# Designing a nanobody against an anti-sigma F factor antagonist

Target, the anti-sigma F factor antagonist from Anaeromonas: MKFNNQKNTLFVDLNGELDHHNAQKIREKIDSHINENGYKNISLNLQGLNFMDSSGIGLIMGRYKLVNELGGTVFLTNVNPRVAKILDMSGIHKLVDVYDSEEEVLQHL

Starting nanobody, numbered sequentially along the chain: DVQLQASGGGSVQAGGSLRLSCVASQNLDPDYKVGWYRQVPGSQRERVALISGGRTDYAGSVEGRFTISRDNAKNSIYLQMNNLKPEDSAVYYCRAQIFISYWGQGTQVTVSS

The predicted pose of the binder on its target:
Amino acid sequence: MKFNNQKNTLFVDLNGELDHHNAQKIREKIDSHINENGYKNISLNLQGLNFMDSSGIGLIMGRYKLVNELGGTVFLTNVNPRVAKILDMSGIHKLVDVYDSEEEVLQHL
Amino acid sequence: DVQLQASGGGSVQAGGSLRLSCVASQNLDPDYKVGWYRQVPGSQRERVALISGGRTDYAGSVEGRFTISRDNAKNSIYLQMNNLKPEDSAVYYCRAQIFISYWGQGTQVTVSS
Repeated sequence: MKFNNQKNTLFVDLNGELDHHNAQKIREKIDSHINENGYKNISLNLQGLNFMDSSGIGLIMGRYKLVNELGGTVFLTNVNPRVAKILDMSGIHKLVDVYDSEEEVLQHL
Repeated sequence: DVQLQASGGGSVQAGGSLRLSCVASQNLDPDYKVGWYRQVPGSQRERVALISGGRTDYAGSVEGRFTISRDNAKNSIYLQMNNLKPEDSAVYYCRAQIFISYWGQGTQVTVSS
């Protein structure tokens, strides 16, 4: 899991699985970066995800609520077909912004 | 897997109007971002107009002249283009962003002076 920042946005590269086994650890690492630097937005790059379940949805929604209080949002990028179905079924698109790539997010900011 | 079919392009003189249509192969949740992009040869596709949950977003170069709308019962997205200028000439693509982007095949708009 890699972190980068630009334009008041924390960019997070997620790899492997985002599920009930590791969601808390991933949340804690993201929150630690936010607490240190106070980012307005979070952009999650899902290209490296092999699997995601409802724990992953909860992580994303929790991060949305966190940054939304600061007037920011969560972006999702590089979603693949393996994870798109659970994202669609969850209705999370009503809360977060979706782009094909981090480049597209940066152009939006 | 969503398929998008774009139509309504053509040739028109400057000051004219055209209406583009895009039909999706399935019903799309209105909160998904859908809209129109355009591309001239040798350039990247650029945003023209987007609609999501009743909110619209326009590129500055077309604001006030173009209107995006959707008809959810017909699975259709429209772009009304008024007061067309030669610089609006491009291939226009519809796009549906359902976590993965789906693109229409494009429809050519040519505006002559």

Every structure and outcome here is a computed prediction, with no lab measurement behind it.

## The CDR1 and CDR3 contacts

What do Y32F, R95F and I98Q do to the starting design, our first reference? Binder Y32 hydrogen-bonds to target D88 and H93, binder R95 forms salt bridges with target D100 and E104, and binder I98 has no steady contact. The candidate is predicted to be strongly deleterious and has no reliable pose. Losing a hydroxyl and a charge may be responsible, but the effects cannot be separated.

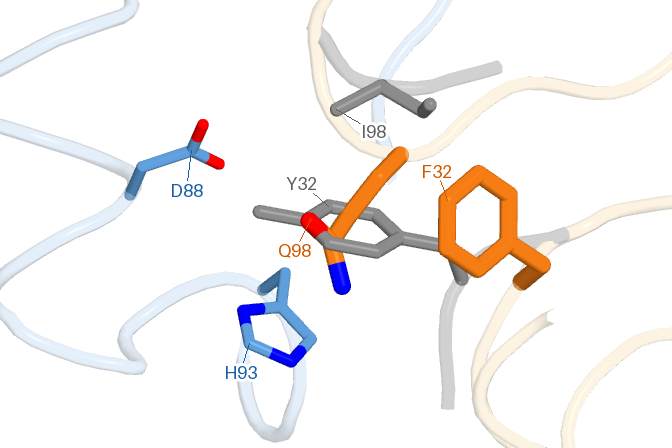
I98Q and Y32F with target D88 and H93, showing old side chains in gray, new ones in orange and target residues in blue. In every panel, a dashed line is a polar contact in that particular model; the discussion ignores those that don't recur across predictions.

How do D29W, K33M and F99A fare? In CDR1, D29 contacts target H93 and K94, while K33 grazes target V98 and Y99. In CDR3, F99 fills a largely hydrophobic pocket lined by target L76, V79, A84, L87, D88, I92, H93 and V98. Predicted affinity falls sharply, with no dependable placement. Emptying the pocket is one plausible cause.

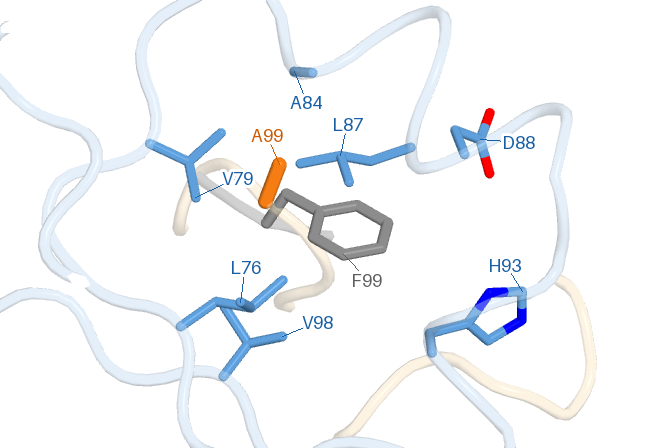
F99A laid onto the earlier design's pose, with target pocket residues including L87, H93 and V98.

Can F99I alone replace the ring in that pocket? The candidate scores below the reference and cannot be placed with confidence. Isoleucine is also hydrophobic, so the pocket probably needs more bulk or a flatter shape.

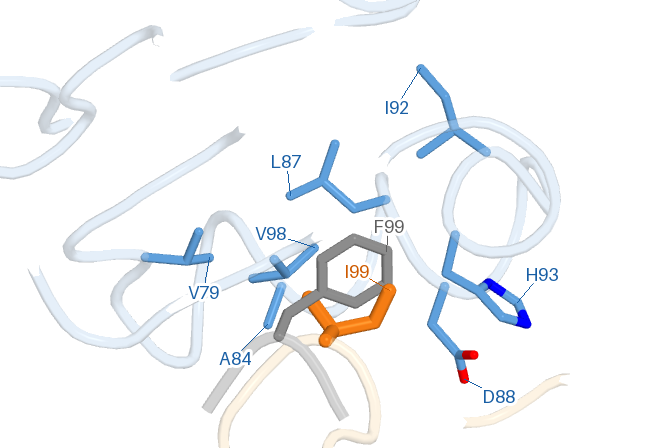
F99I with target residues including L87, I92 and V98.

## CDR3 against the target's helices

What happens with I100F, where binder I100 rests on target P81 and A84? The mutation is predicted to be neutral and is not kept. The ring adds a contact with target N80, while CDR1 trades some contacts for others. This site seems to accept extra bulk without rewarding it.

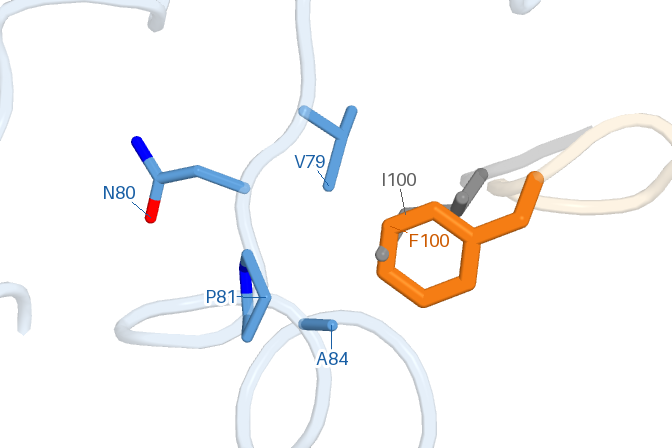
I100F with target V79, N80, P81 and A84.

What about D31E, F99L and I100Y together? Binder D31 forms a salt bridge with target K94, F99 occupies the pocket and I100 lies on target P81 and A84. The candidate is far less likely to bind, by the model, and no clear pose emerges. The smaller pocket residue is a suspect, though none of these mutations is tested alone.

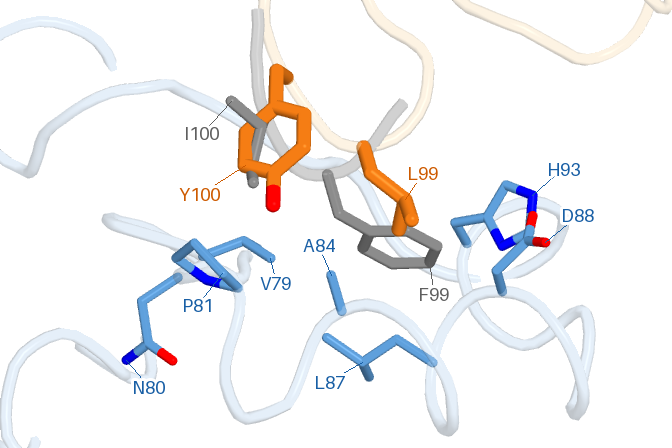
F99L and I100Y with target residues including P81, A84 and L87.

How does CDR3 respond to R95H, F99I and I100W? These replace the arginine paired with target D100 and E104, the pocket ring and the isoleucine on target P81 and A84. The set is predicted to diminish binding greatly, leaving the pose uncertain. F99I already costs something alone, and a short, mostly uncharged histidine probably cannot keep arginine's salt bridges.

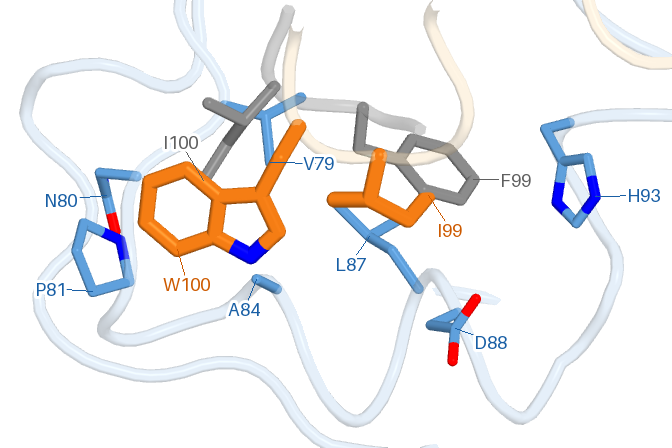
F99I and I100W with target residues including P81, A84 and L87.

## CDR3 on either side of the pocket

What does Q97L do, given that binder Q97 hydrogen-bonds to the backbone of target V98? It is predicted to be beneficial, and the candidate becomes the reference. Leucine lies against target Y99, and binder K33 gains a salt bridge with target D97. Nonpolar contact and the new charge pair may outweigh the lost hydrogen bond.

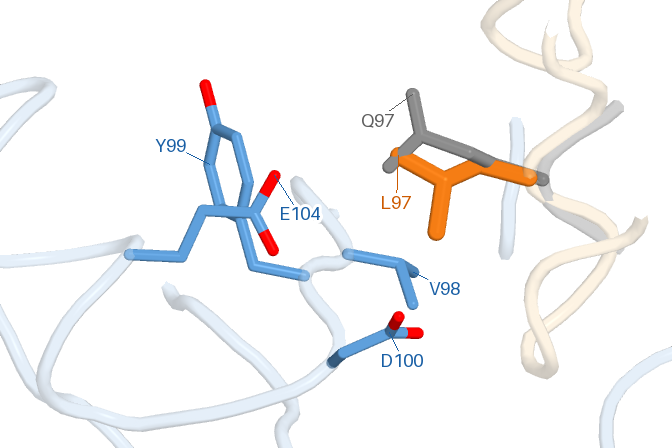
Q97L with target V98, Y99, D100 and E104.

Does I98L matter, when binder I98 has no steady target contact? Predicted affinity rises, and I98L joins Q97L in the reference. Leucine makes no steady contact either, so the contacts do not explain the gain; an effect on loop shape is possible.

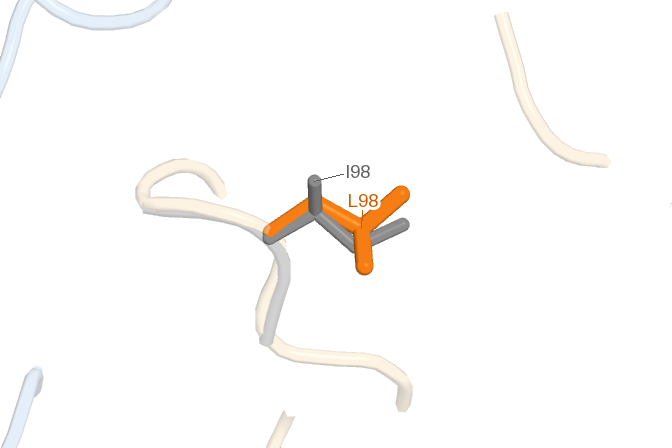
I98L, with no target residue close enough to be drawn.

What does the same swap, I100L, do beside target P81 and A84? The candidate scores level with the reference, so I100 stays. Like phenylalanine, leucine also reaches target N80, again suggesting a tolerant site.

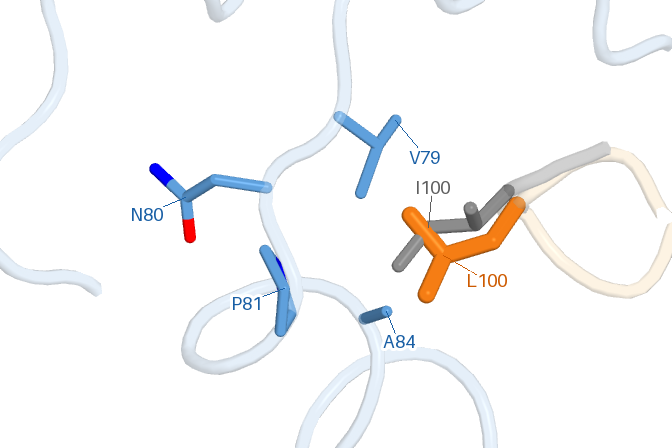
I100L with target V79, N80, P81 and A84.

## Charged and polar contacts

How do K33L, R95G and F99W combine? Binder K33 now pairs with target D97 and hydrogen-bonds to target Y99, R95 pairs with target D100 and E104, and F99 sits in the pocket. Predicted affinity drops steeply, and no trustworthy pose remains. Removing two positive charges opposite an acidic surface could explain this, which leaves tryptophan's own effect unknown.

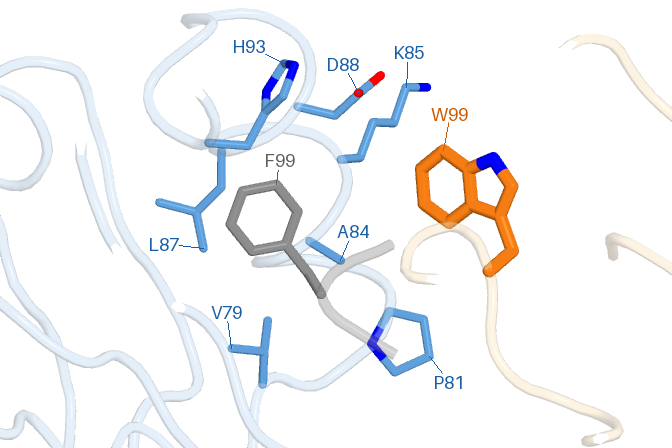
F99W laid onto the earlier design's pose, with target residues including A84, L87, D88 and H93.

What follows from D31L, which replaces an aspartate paired with target K94? It is predicted to be deleterious. Leucine touches target H93 and K94 but cannot form a salt bridge. Binder D29 also loses its bridge to K94, and binder Y32 its hydrogen bond to target D88. Nonpolar contact appears to be a poor substitute for charge here.

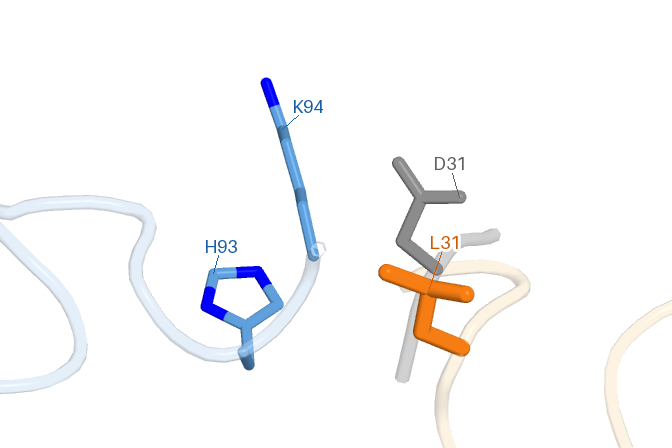
D31L with target H93 and K94.

What is the effect of Y32W, I100W and S101D? Binder Y32 hydrogen-bonds to target D88 and H93, I100 contacts target P81 and A84, and S101 hydrogen-bonds to target D100. The candidate scores far below the reference, with no settled pose. The new aspartate may repel target D100, and either tryptophan could crowd its site.

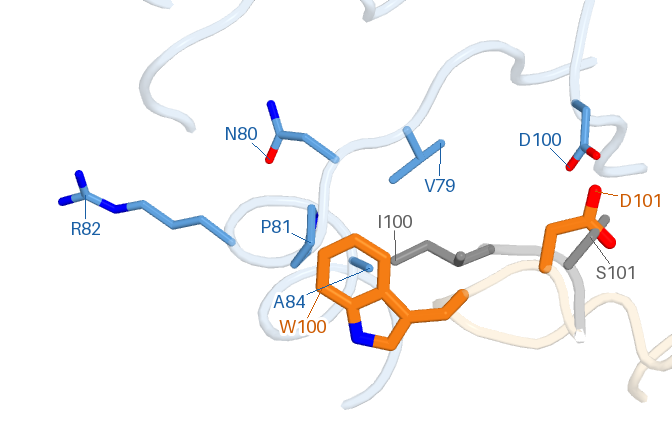
I100W and S101D laid onto the earlier design's pose, with target residues including P81, A84 and D100.

## The pocket and its surroundings

Where do Y32W, L50D and F99M lead? Binder Y32 bonds to target D88 and H93, L50 in CDR2 has no steady contact, and F99 fills the pocket. The candidate is less likely to bind, by the model. M99 stays in the pocket but misses target V79 and I92, W32 makes no steady contact, and binder D29 lets go of target H93 and K94. Any of these losses may contribute.

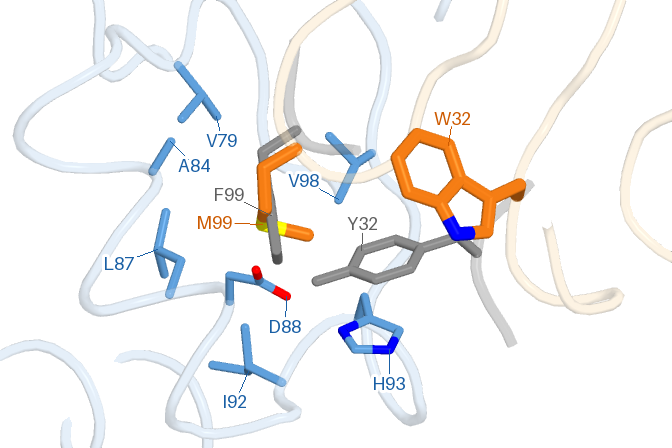
F99M and Y32W with target residues including L87, D88, I92 and H93.

What does F99A do alone, in place of the pocket ring? It is predicted to diminish binding severely. Alanine still touches target A84 and L87, and its backbone hydrogen-bonds to target D88, but the contacts with target V79, I92, H93 and V98 disappear. The underfilled pocket is the likely cause.

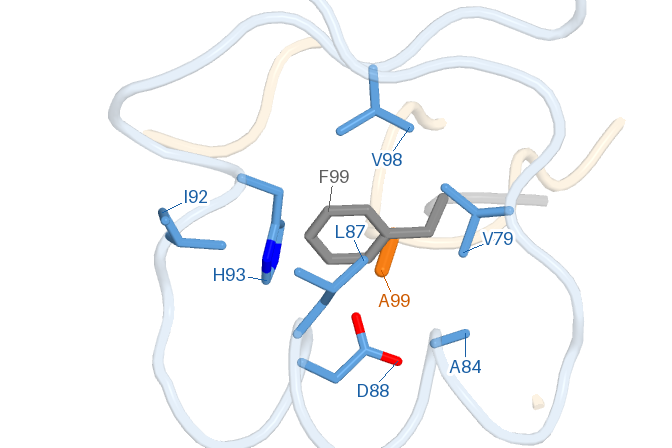
F99A with target residues including A84, L87, I92 and V98.

What about L97F, where binder L97 now only brushes target V98, Y99 and D100? The mutation is predicted to be strongly deleterious. The ring merely grazes target V98, Y99 and E104, while binder D29 loses target H93 and K94 and binder D31 picks up H93. The larger side chain may shift the nanobody, though the contacts hardly explain so large a drop.

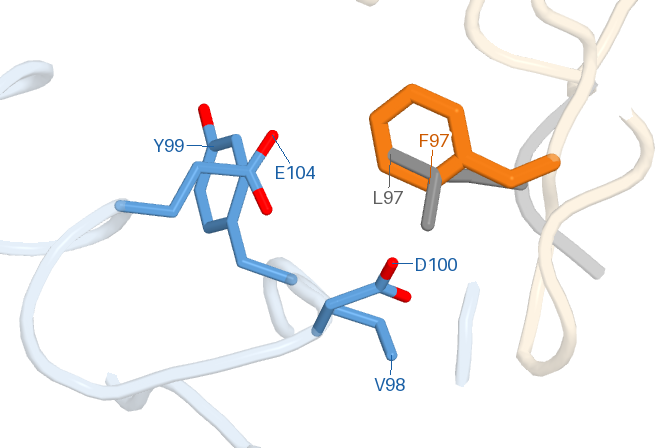
L97F with target V98, Y99, D100 and E104.

How do D29S, D57T and F99W fare together? Binder D29 contacts target H93 and K94, D57 in CDR2 skims target H108, and F99 holds the pocket. The set is predicted to boost binding and becomes the reference. W99 keeps most pocket contacts, exchanges target V79 for V96 and hydrogen-bonds to target D88. S29 and T57 make no steady contact, binder Y32 loses its bond to D88, and binder D31 gains one to target H93. Tryptophan plausibly suits a hydrophobic pocket with an acidic rim, provided the surrounding charge pairs survive, but its share of the gain is not isolated.

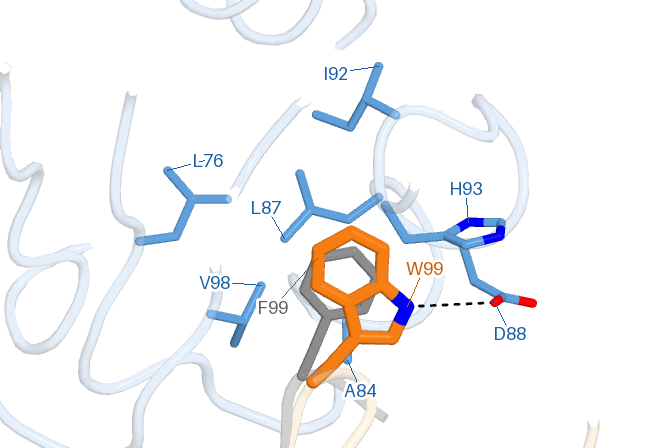
F99W with target residues including L87, D88, I92, H93 and V98.

## The complex as a whole

The best design carries D29S, D57T, Q97L, I98L and F99W. It scores far above the start, and its predicted interface is confident.

Its sequence: DVQLQASGGGSVQAGGSLRLSCVASQNLSPDYKVGWYRQVPGSQRERVALISGGRTTYAGSVEGRFTISRDNAKNSIYLQMNNLKPEDSAVYYCRALLWISYWGQGTQVTVSS

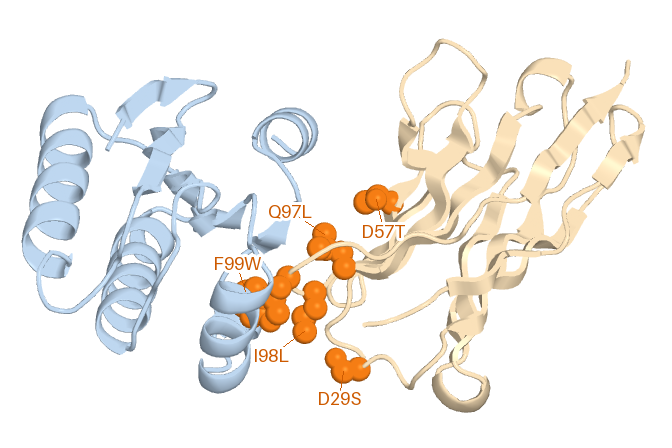
The whole final complex, with the target pale blue, the binder pale orange and side chains that differ from the start as orange spheres.

The predictions favor a large aromatic at binder position 99, filling the pocket around target A84, L87, I92, H93 and V98. Phenylalanine serves, and the best design has tryptophan, which also bonds to target D88. On either side, they favor leucine at binder 97 and 98, which in this design contact target V98 and H93 respectively. Binder 100, near target P81, accepts isoleucine, leucine or phenylalanine about equally.

Around this core, they favor complementary charges: binder D31 against target K94, binder K33 against target D97, and binder R95 against target D100 and E104, with binder S101 also bonding to D100. Only D31 is tested alone, so the case for the others is less direct. Binder D29 can be given up, at least alongside D57T and F99W.

By these predictions, avoid small or aliphatic side chains at binder 99, phenylalanine at 97 and leucine at 31. More tentatively, avoid removing the positive charges at binder 33 and 95 or placing an acid at 101.